# Side chain by side chain: a minibinder for S-adenosylmethionine decarboxylase proenzyme

The target was S-adenosylmethionine decarboxylase proenzyme.

Target sequence: MKVAVGVHIIADLYGVDARLISSSEAISPIMENAIQEGHLTKISSEYYQFRPMGASGIALLAESHLSFHTWPEYGLVTLDIYTCGDRSNADRAFDYIIKVLKPTSVDYRKMERGSQIKEDVRITDPQMML

Starting binder sequence: SEKAKREAYLKRKLFQYEMYTVSAELVAKFIGKLEERIRENRGRWSELRLANNELALAVLQETEAIYREWAAETKALIEEHLRKYG

Structure prediction before any mutation:
Amino acid sequence: MKVAVGVHIIADLYGVDARLISSSEAISPIMENAIQEGHLTKISSEYYQFRPMGASGIALLAESHLSFHTWPEYGLVTLDIYTCGDRSNADRAFDYIIKVLKPTSVDYRKMERGSQIKEDVRITDPQMML
Amino acid sequence: SEKAKREAYLKRKLFQYEMYTVSAELVAKFIGKLEERIRENRGRWSELRLANNELALAVLQETEAIYREWAAETKALIEEHLRKYG
């Protein structure tokens, strides 16, 4: 039996209001709030402002990450959320982003990662799992 | 005009090249942070937590490689455009 250890959400969001995604100052609070809504533990994050507009960002999370790139001239956000924890956390973060950015269409994929890891990975001391 | 279209194409490709290059550099920075976290915590973390973080590291490494590949492809398109119209 295969055991999936991670879930990877890859999405392209089209038709996003350019004003929400033209600057790191506009998009970063949205992404930080998504991390909170997903109950994801943030280790650190960095954002980059392109000229004249557009932003990229990445957040390192506990056993996870979230990254994005914006293309305001196309109303496009490309989004990448990977998590090893409770898979619903990635879904909640993603749903928050959709709710706020209100794309007119979404190209969405959700994949399992590490599906080749087998049952022989053992945790024999419950305290070591913490 | 055709000149305007050619200039818009080049401007767009130069932006894409910068976006992919910066994105690769951001990911590389986070690869370094995660490597340090794994090293610092190897003796503390459970086998599962260590495996989860090693997998997260592999995903970041794949992401960096993709951005660098896209940057190289974009650079080639820029060079082709300049050869053709420059």
């Amino acid at each position: 039996m295969k055991v999936a250890v991670g879930v990877h959400i890859i999405a392209d969001l089209y038709g996003v209001d350019a004003r929400l995604i033209s600057s790191s100052e506009a998009i970063s609070p949205i992404m930080e709030n998504a991390i909170q809504e997903g109950h994801l533990t943030k280790i650190s994050s960095e954002y980059y402002q392109f000229r004249p507009m557009g932003a990229s960002g990445i957040a390192l999370l506990a056993e996870s990450h979230l990254s994005f790139h914006t293309w305001p001239e196309y109303g496009l956000v490309t989004l990448d959320i990977y998590t090893c924890g409770d898979r619903s956390n990635a879904d909640r973060a993603f749903d928050y982003i959709i709710k706020v950015l209100k794309p007119t269409s979404v190209d969405y994929r959700k994949m399992e990662r590490g599906s080749q890891i087998k049952e022989d990975v053992r945790i024999t001391d419950p305290q070591m799992m913490l | 005009s055709e000149k305007a279209k050619r200039e818009a194409y080049l401007k767009r490709k130069l932006f894409q090249y910068e976006m992919y290059t910066v994105s690769a550099e951001l990911v590389a920075k986070f690869i370094g942070k995660l490597e340090e976290r794994i090293r610092e915590n190897r003796g503390r973390w459970s086998e599962l937590r260590l495996a989860n973080n090693e997998l997260a590291l592999a995903v970041l490494q794949e992401t960096e490689a993709i951005y660098r590949e896209w940057a190289a492809e974009t650079k080639a398109l820029i060079e082709e455009h300049l050869r053709k119209y420059g």

All structures and effects described here came from comparing computational predictions, and none was measured.

## 1. L48Q

L48Q, in the binder's second helix, was predicted to strengthen binding greatly. Leucine had rested against target Ile123, whereas glutamine hydrogen-bonded to the backbone of target Val3. The binder also shifted, bringing its Leu55 against target Ala4 and its Ala56 against target Glu63, so the gain may reflect both the new bond and the new seating. This mutant became the baseline, the design on which further substitutions were made and judged.

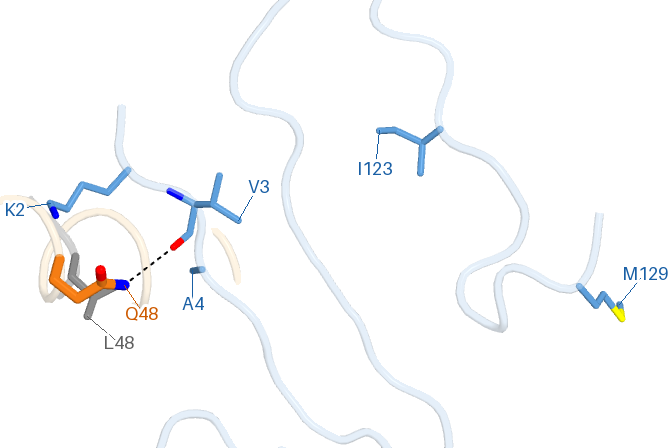
L48Q with target Val3, Ala4 and Ile123, showing the old side chain in gray, the new one in orange and target residues in blue. These views use one predicted model apiece and draw its polar contacts as dashes; a bond that most other predictions lack is treated as absent in the text.

## 2. E62Q

Swapping glutamate for glutamine in the second helix, E62Q, was predicted to weaken binding. A salt bridge to target Arg113 became a hydrogen bond. The two side chains are nearly the same size, which points to the lost negative charge as the cause. Glu62 stayed in the binder.

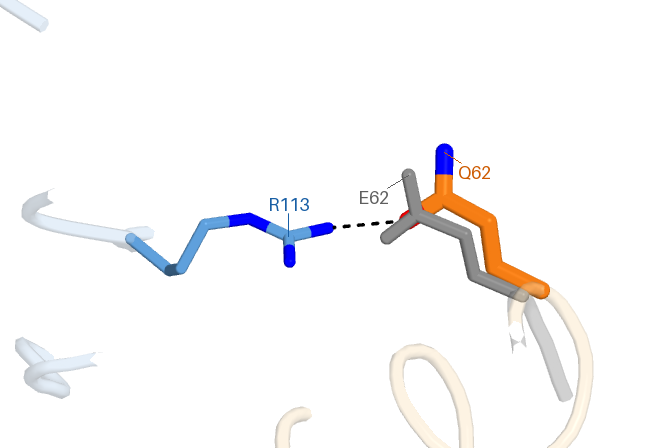
E62Q beside target Arg113.

## 3. L55V

L55V was predicted to be highly deleterious. From the second helix, leucine had nestled among target Ala4, Val5, Tyr82, Arg113, Gly114 and Ser115. Valine reached only Val5, and the binder moved on the target. Being hydrophobic was apparently not enough without leucine's length, and the baseline stood.

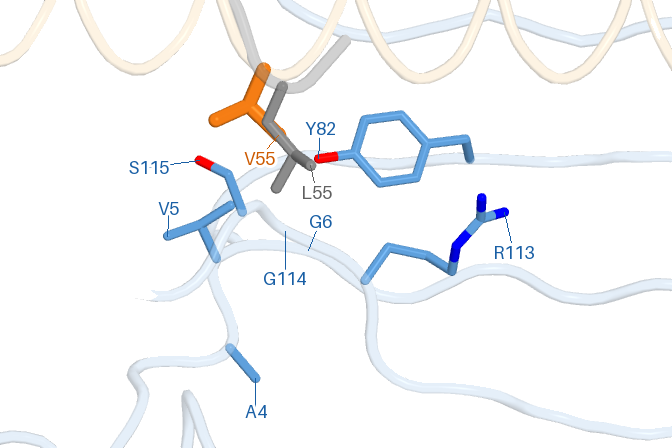
L55V among target Ala4, Val5, Tyr82, Arg113, Gly114 and Ser115.

## 4. V22Q

In the first helix, V22Q was predicted to be harmful and was dropped. Valine had lain against target Tyr48 and Phe50, while glutamine met only Phe50. Binder Lys33 also lost its hydrogen bond to target Ser44. A compact nonpolar group probably suits these aromatic rings better than a flexible amide does.

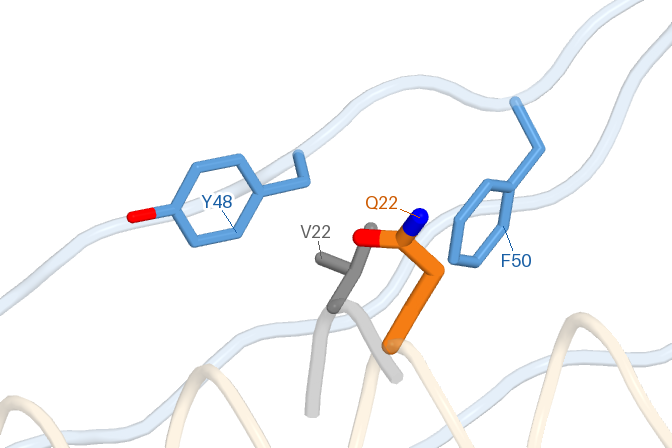
V22Q next to target Tyr48 and Phe50.

## 5. R49V and Y67F

Together, the second-helix substitutions R49V and Y67F were predicted to weaken binding sharply. Binder Val49 could not replace arginine's salt bridge to target Glu63. Binder Phe67 still leaned on target His69 but lacked the hydroxyl to hydrogen-bond with it. Either polar loss could have been responsible, and neither substitution was kept.

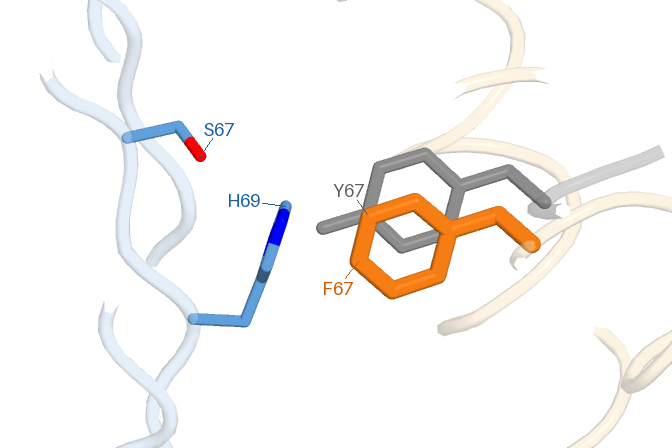
Y67F with target Ser67 and His69.

## 6. M19V and T63E

The mutant combining M19V and T63E was predicted to be beneficial and became the baseline. In the first helix, Val19 kept methionine's contacts with target Phe50 and Trp71 but gave up target His69. In the second, Thr63 had only grazed target His65, and the longer glutamate hydrogen-bonded to it. That bond may have outweighed the like charge of nearby target Asp80, though neither substitution was tested alone.

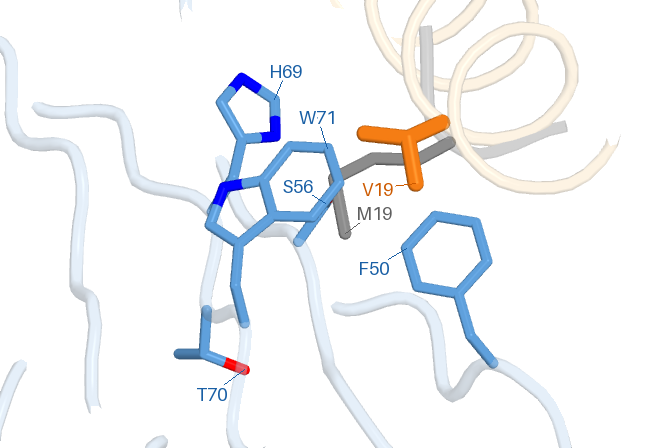
M19V near target Phe50, His69 and Trp71.

## 7. F15D, L34Y and E47D

F15D, L34Y and E47D were jointly predicted to be very harmful, so the baseline held. Binder Phe15 had sat against target Phe50 and Trp71. Aspartate lost those contacts and placed a negative charge near target Glu73. Binder positions 34 and 47 kept their respective target partners, Leu60 and Lys2, which makes F15D the likeliest cause without isolating it.

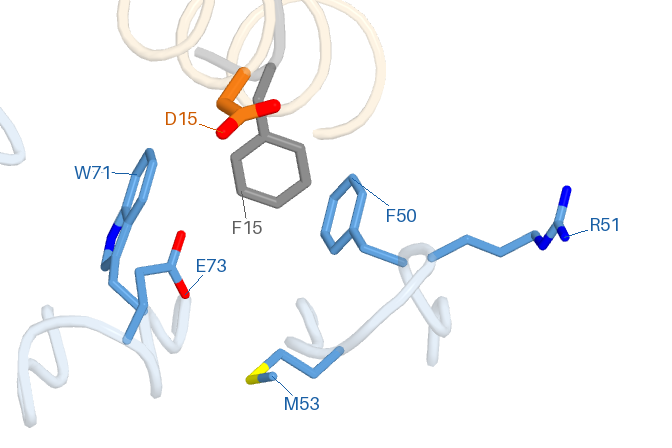
F15D with target Phe50, Trp71 and Glu73.

## 8. V27M and L60A

Pairing V27M with L60A was predicted to weaken binding substantially, and both were discarded. Methionine in the first helix made fuller contact with target Ile58 than valine had, but alanine in the second lost leucine's contact with target His65. Binder Phe30 also left target Ser44 and Ser45 for His65. Removing the leucine may have opened a gap that this rearrangement filled poorly.

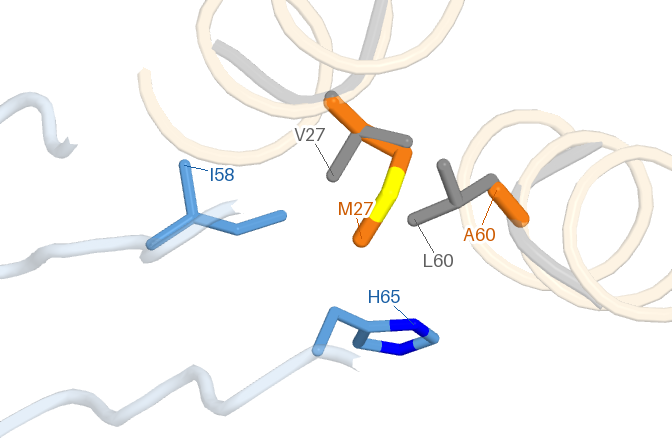
L60A and V27M alongside target Ile58 and His65.

## 9. T74I

T74I, far along the second helix, was predicted to be deleterious. Threonine had hydrogen-bonded to target Gln127, whereas isoleucine, which has no hydroxyl, found no lasting partner. Binder Lys13 lost its own bond to Gln127, and binder Leu34 parted from target Leu60. A polar group seemed the better fit here, and threonine remained.

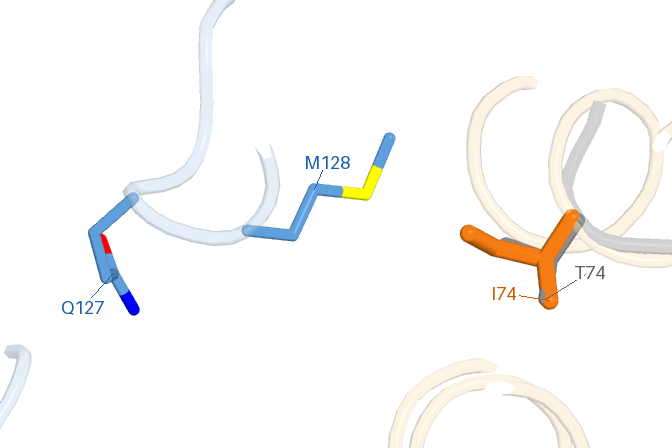
T74I near target Gln127 and Met128.

## 10. K29G and R37F

The first-helix pair K29G and R37F was predicted to be severely harmful and was not carried forward. Glycine erased lysine's salt bridge to target Glu46, and binder Leu26 lost touch with that residue too. Binder Phe37 met target Ile43, as arginine had. The missing charge pair and glycine's tendency to destabilize helices are plausible causes, but a cost from phenylalanine cannot be excluded.

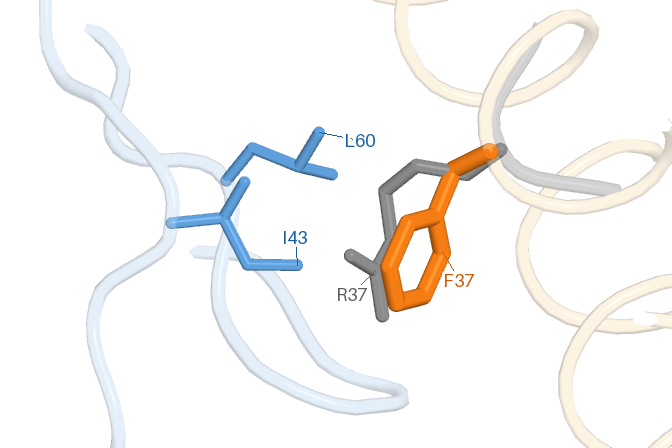
R37F with target Ile43 and Leu60.

## 11. V59I, E62D and T74L

Combining V59I, E62D and T74L in the second helix was predicted to weaken binding greatly. Binder Ile59 retained target Tyr82 and Arg113 but lost His65. Binder Asp62 kept its charge yet seemed too short for the salt bridge to Arg113, and Leu74, like isoleucine before it, gave up the bond to target Gln127. These losses could not be weighed separately, and the baseline was unchanged.

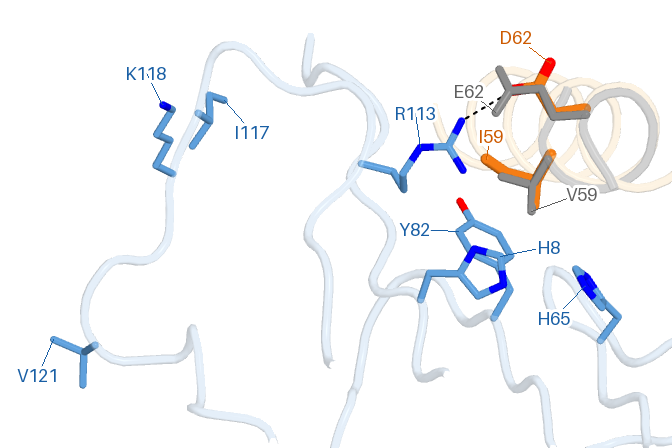
V59I and E62D among target His65, Tyr82, Arg113 and Lys118.

## 12. A58E

A58E was predicted to be helpful and joined the baseline. Alanine at this second-helix position had made no consistent contact, while glutamate reached target Lys118 and formed a salt bridge. Binder Glu63 also gained a hydrogen bond to target Ser67. The benefit plausibly came from offering an opposite charge at a previously idle position.

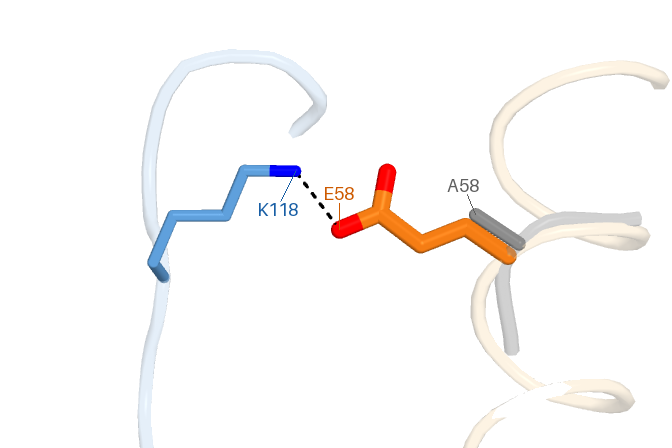
A58E beside target Lys118.

## 13. S23H, F30V and I66V

As a group, S23H, F30V and I66V were predicted to strengthen binding, and all entered the baseline. Binder Ser23 had hydrogen-bonded to target His69, whereas histidine bonded to target Ser56 and touched target Phe68. Binder Val30 kept target Ile58 and Leu60 from phenylalanine's broader footprint, and binder position 66 only brushed target Val121 before and after.

Elsewhere, binder Val19 and Val27 gained contacts with target His69 and Ile58, respectively, while binder Tyr67 let go of His69. The first helix may have settled more snugly, but no single substitution can take the credit.

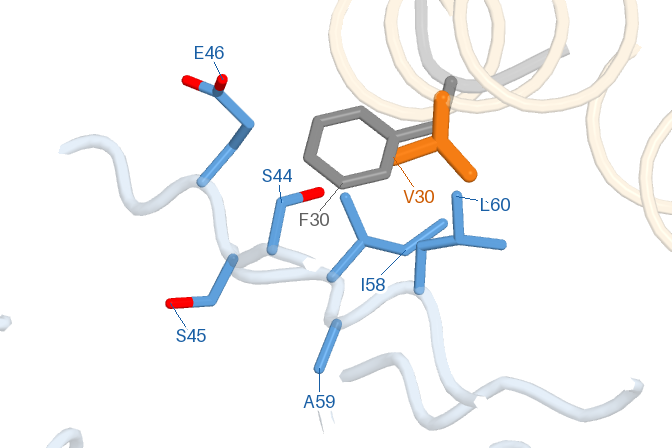
F30V with target Ser44, Ser45, Glu46, Ile58, Ala59 and Leu60.

## 14. R12V and E47H

R12V with E47H was predicted to be neutral, leaving the baseline as it was. Binder Arg12 had skimmed target Tyr74 and Leu130, and valine skimmed only Tyr74. Binder His47 lost glutamate's faint contact with target Lys2. Both original residues probably contributed little from the rim of the interface.

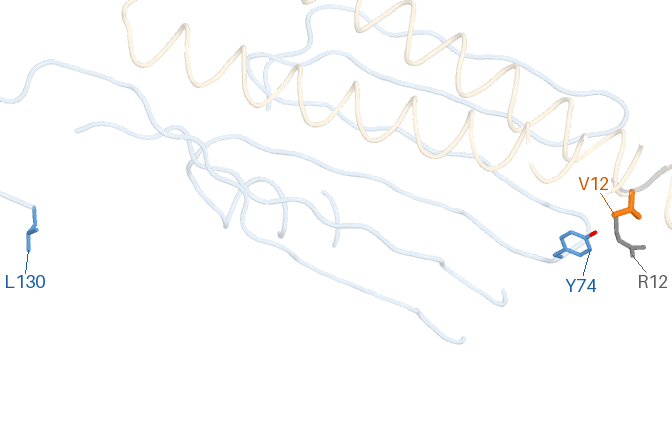
R12V near target Tyr74 and Leu130.

## 15. K29Y

K29Y was predicted to be harmless, but offered no advantage and was not adopted. In this baseline, binder Lys29 touched target Glu46 without forming a salt bridge, and tyrosine did the same. A positive charge thus appeared dispensable here, at least when the contact was preserved.

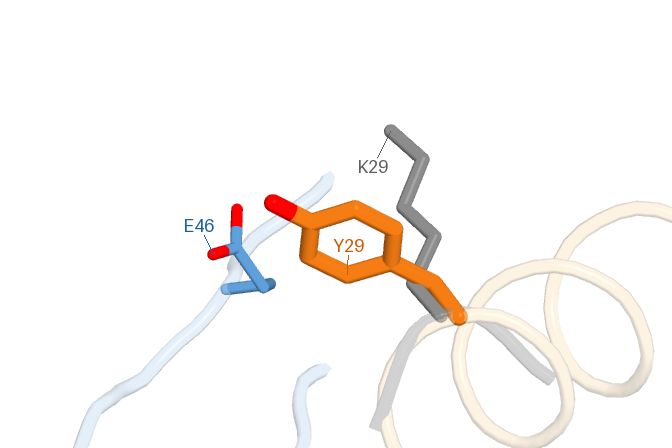
K29Y against target Glu46.

## 16. R12Y, L34F and N53D

The mutant carrying R12Y, L34F and N53D was predicted to be deleterious and was set aside. Both aromatic residues added contacts: binder Tyr12 lay against target Tyr74 and hydrogen-bonded to target Glu73, and binder Phe34 reached target Glu63 as well as Leu60.

However, binder Asp53 put a negative charge beside target Glu63, which asparagine had only grazed. That glutamate lost its hydrogen bond to binder Asn52, although it gained a salt bridge to binder Arg49. Repulsion may have outweighed the added contacts.

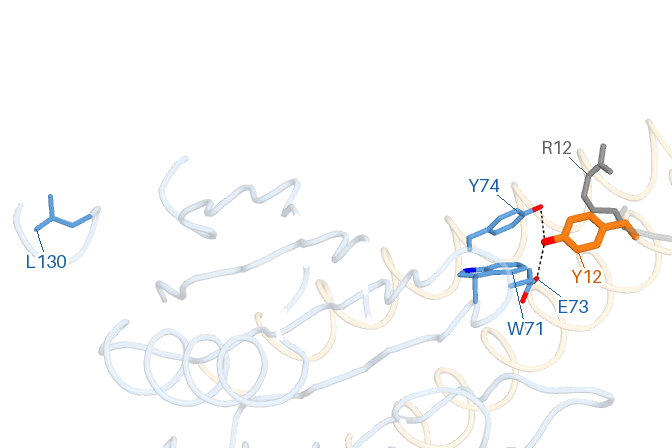
R12Y with target Trp71, Glu73, Tyr74 and Leu130.

## What this target wants from a binder

Mutant 13 ranked highest in the series and was predicted to bind far more strongly than the start, with a confidently modelled interface. It carried M19V, S23H, F30V, L48Q, A58E, T63E and I66V.

Final binder sequence: SEKAKREAYLKRKLFQYEVYTVHAELVAKVIGKLEERIRENRGRWSEQRLANNELALEVLQEEEAVYREWAAETKALIEEHLRKYG

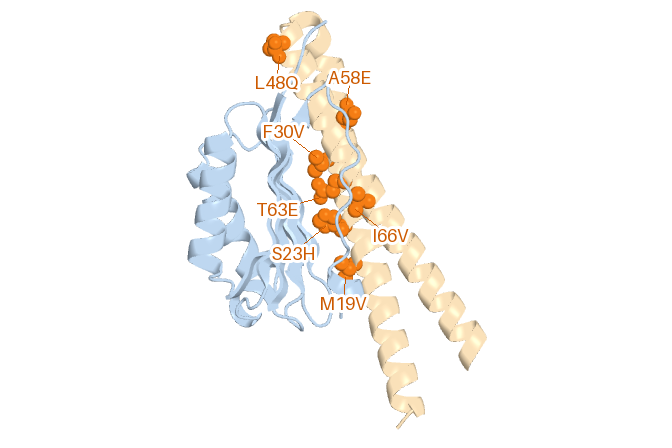
The final complex, with the target in pale blue, the binder in pale orange and side chains that differ from the start as orange spheres.

On the binder's first helix, the predictions favored nonpolar Phe15, Val19 and Val22 over the target's aromatic patch of Tyr48, Phe50 and Trp71. Binder His23 at target Ser56 and a compact Val30 at target Ile58 and Leu60 were favored as part of a group.

On the second helix, single substitutions supported a glutamine at 48 for the backbone of target Val3, a leucine at 55 reaching target Val5 and Tyr82, and a glutamate at 62 for target Arg113. They also favored binder Glu58 and Thr74, although neither had a steady contact in the final model. Evidence for binder Leu60 and Glu63, both at target His65, came only from combined changes.

The predictions argued against putting polar or charged groups in place of the nonpolar ones on the aromatic patch, trimming the interface leucines, and neutralizing or shortening binder Glu62. New acids beside target Glu63 or Glu73 also appeared in lower-ranked mutants. The added acids that the predictions favored each had a partner, either a positive charge or a hydrogen-bond donor.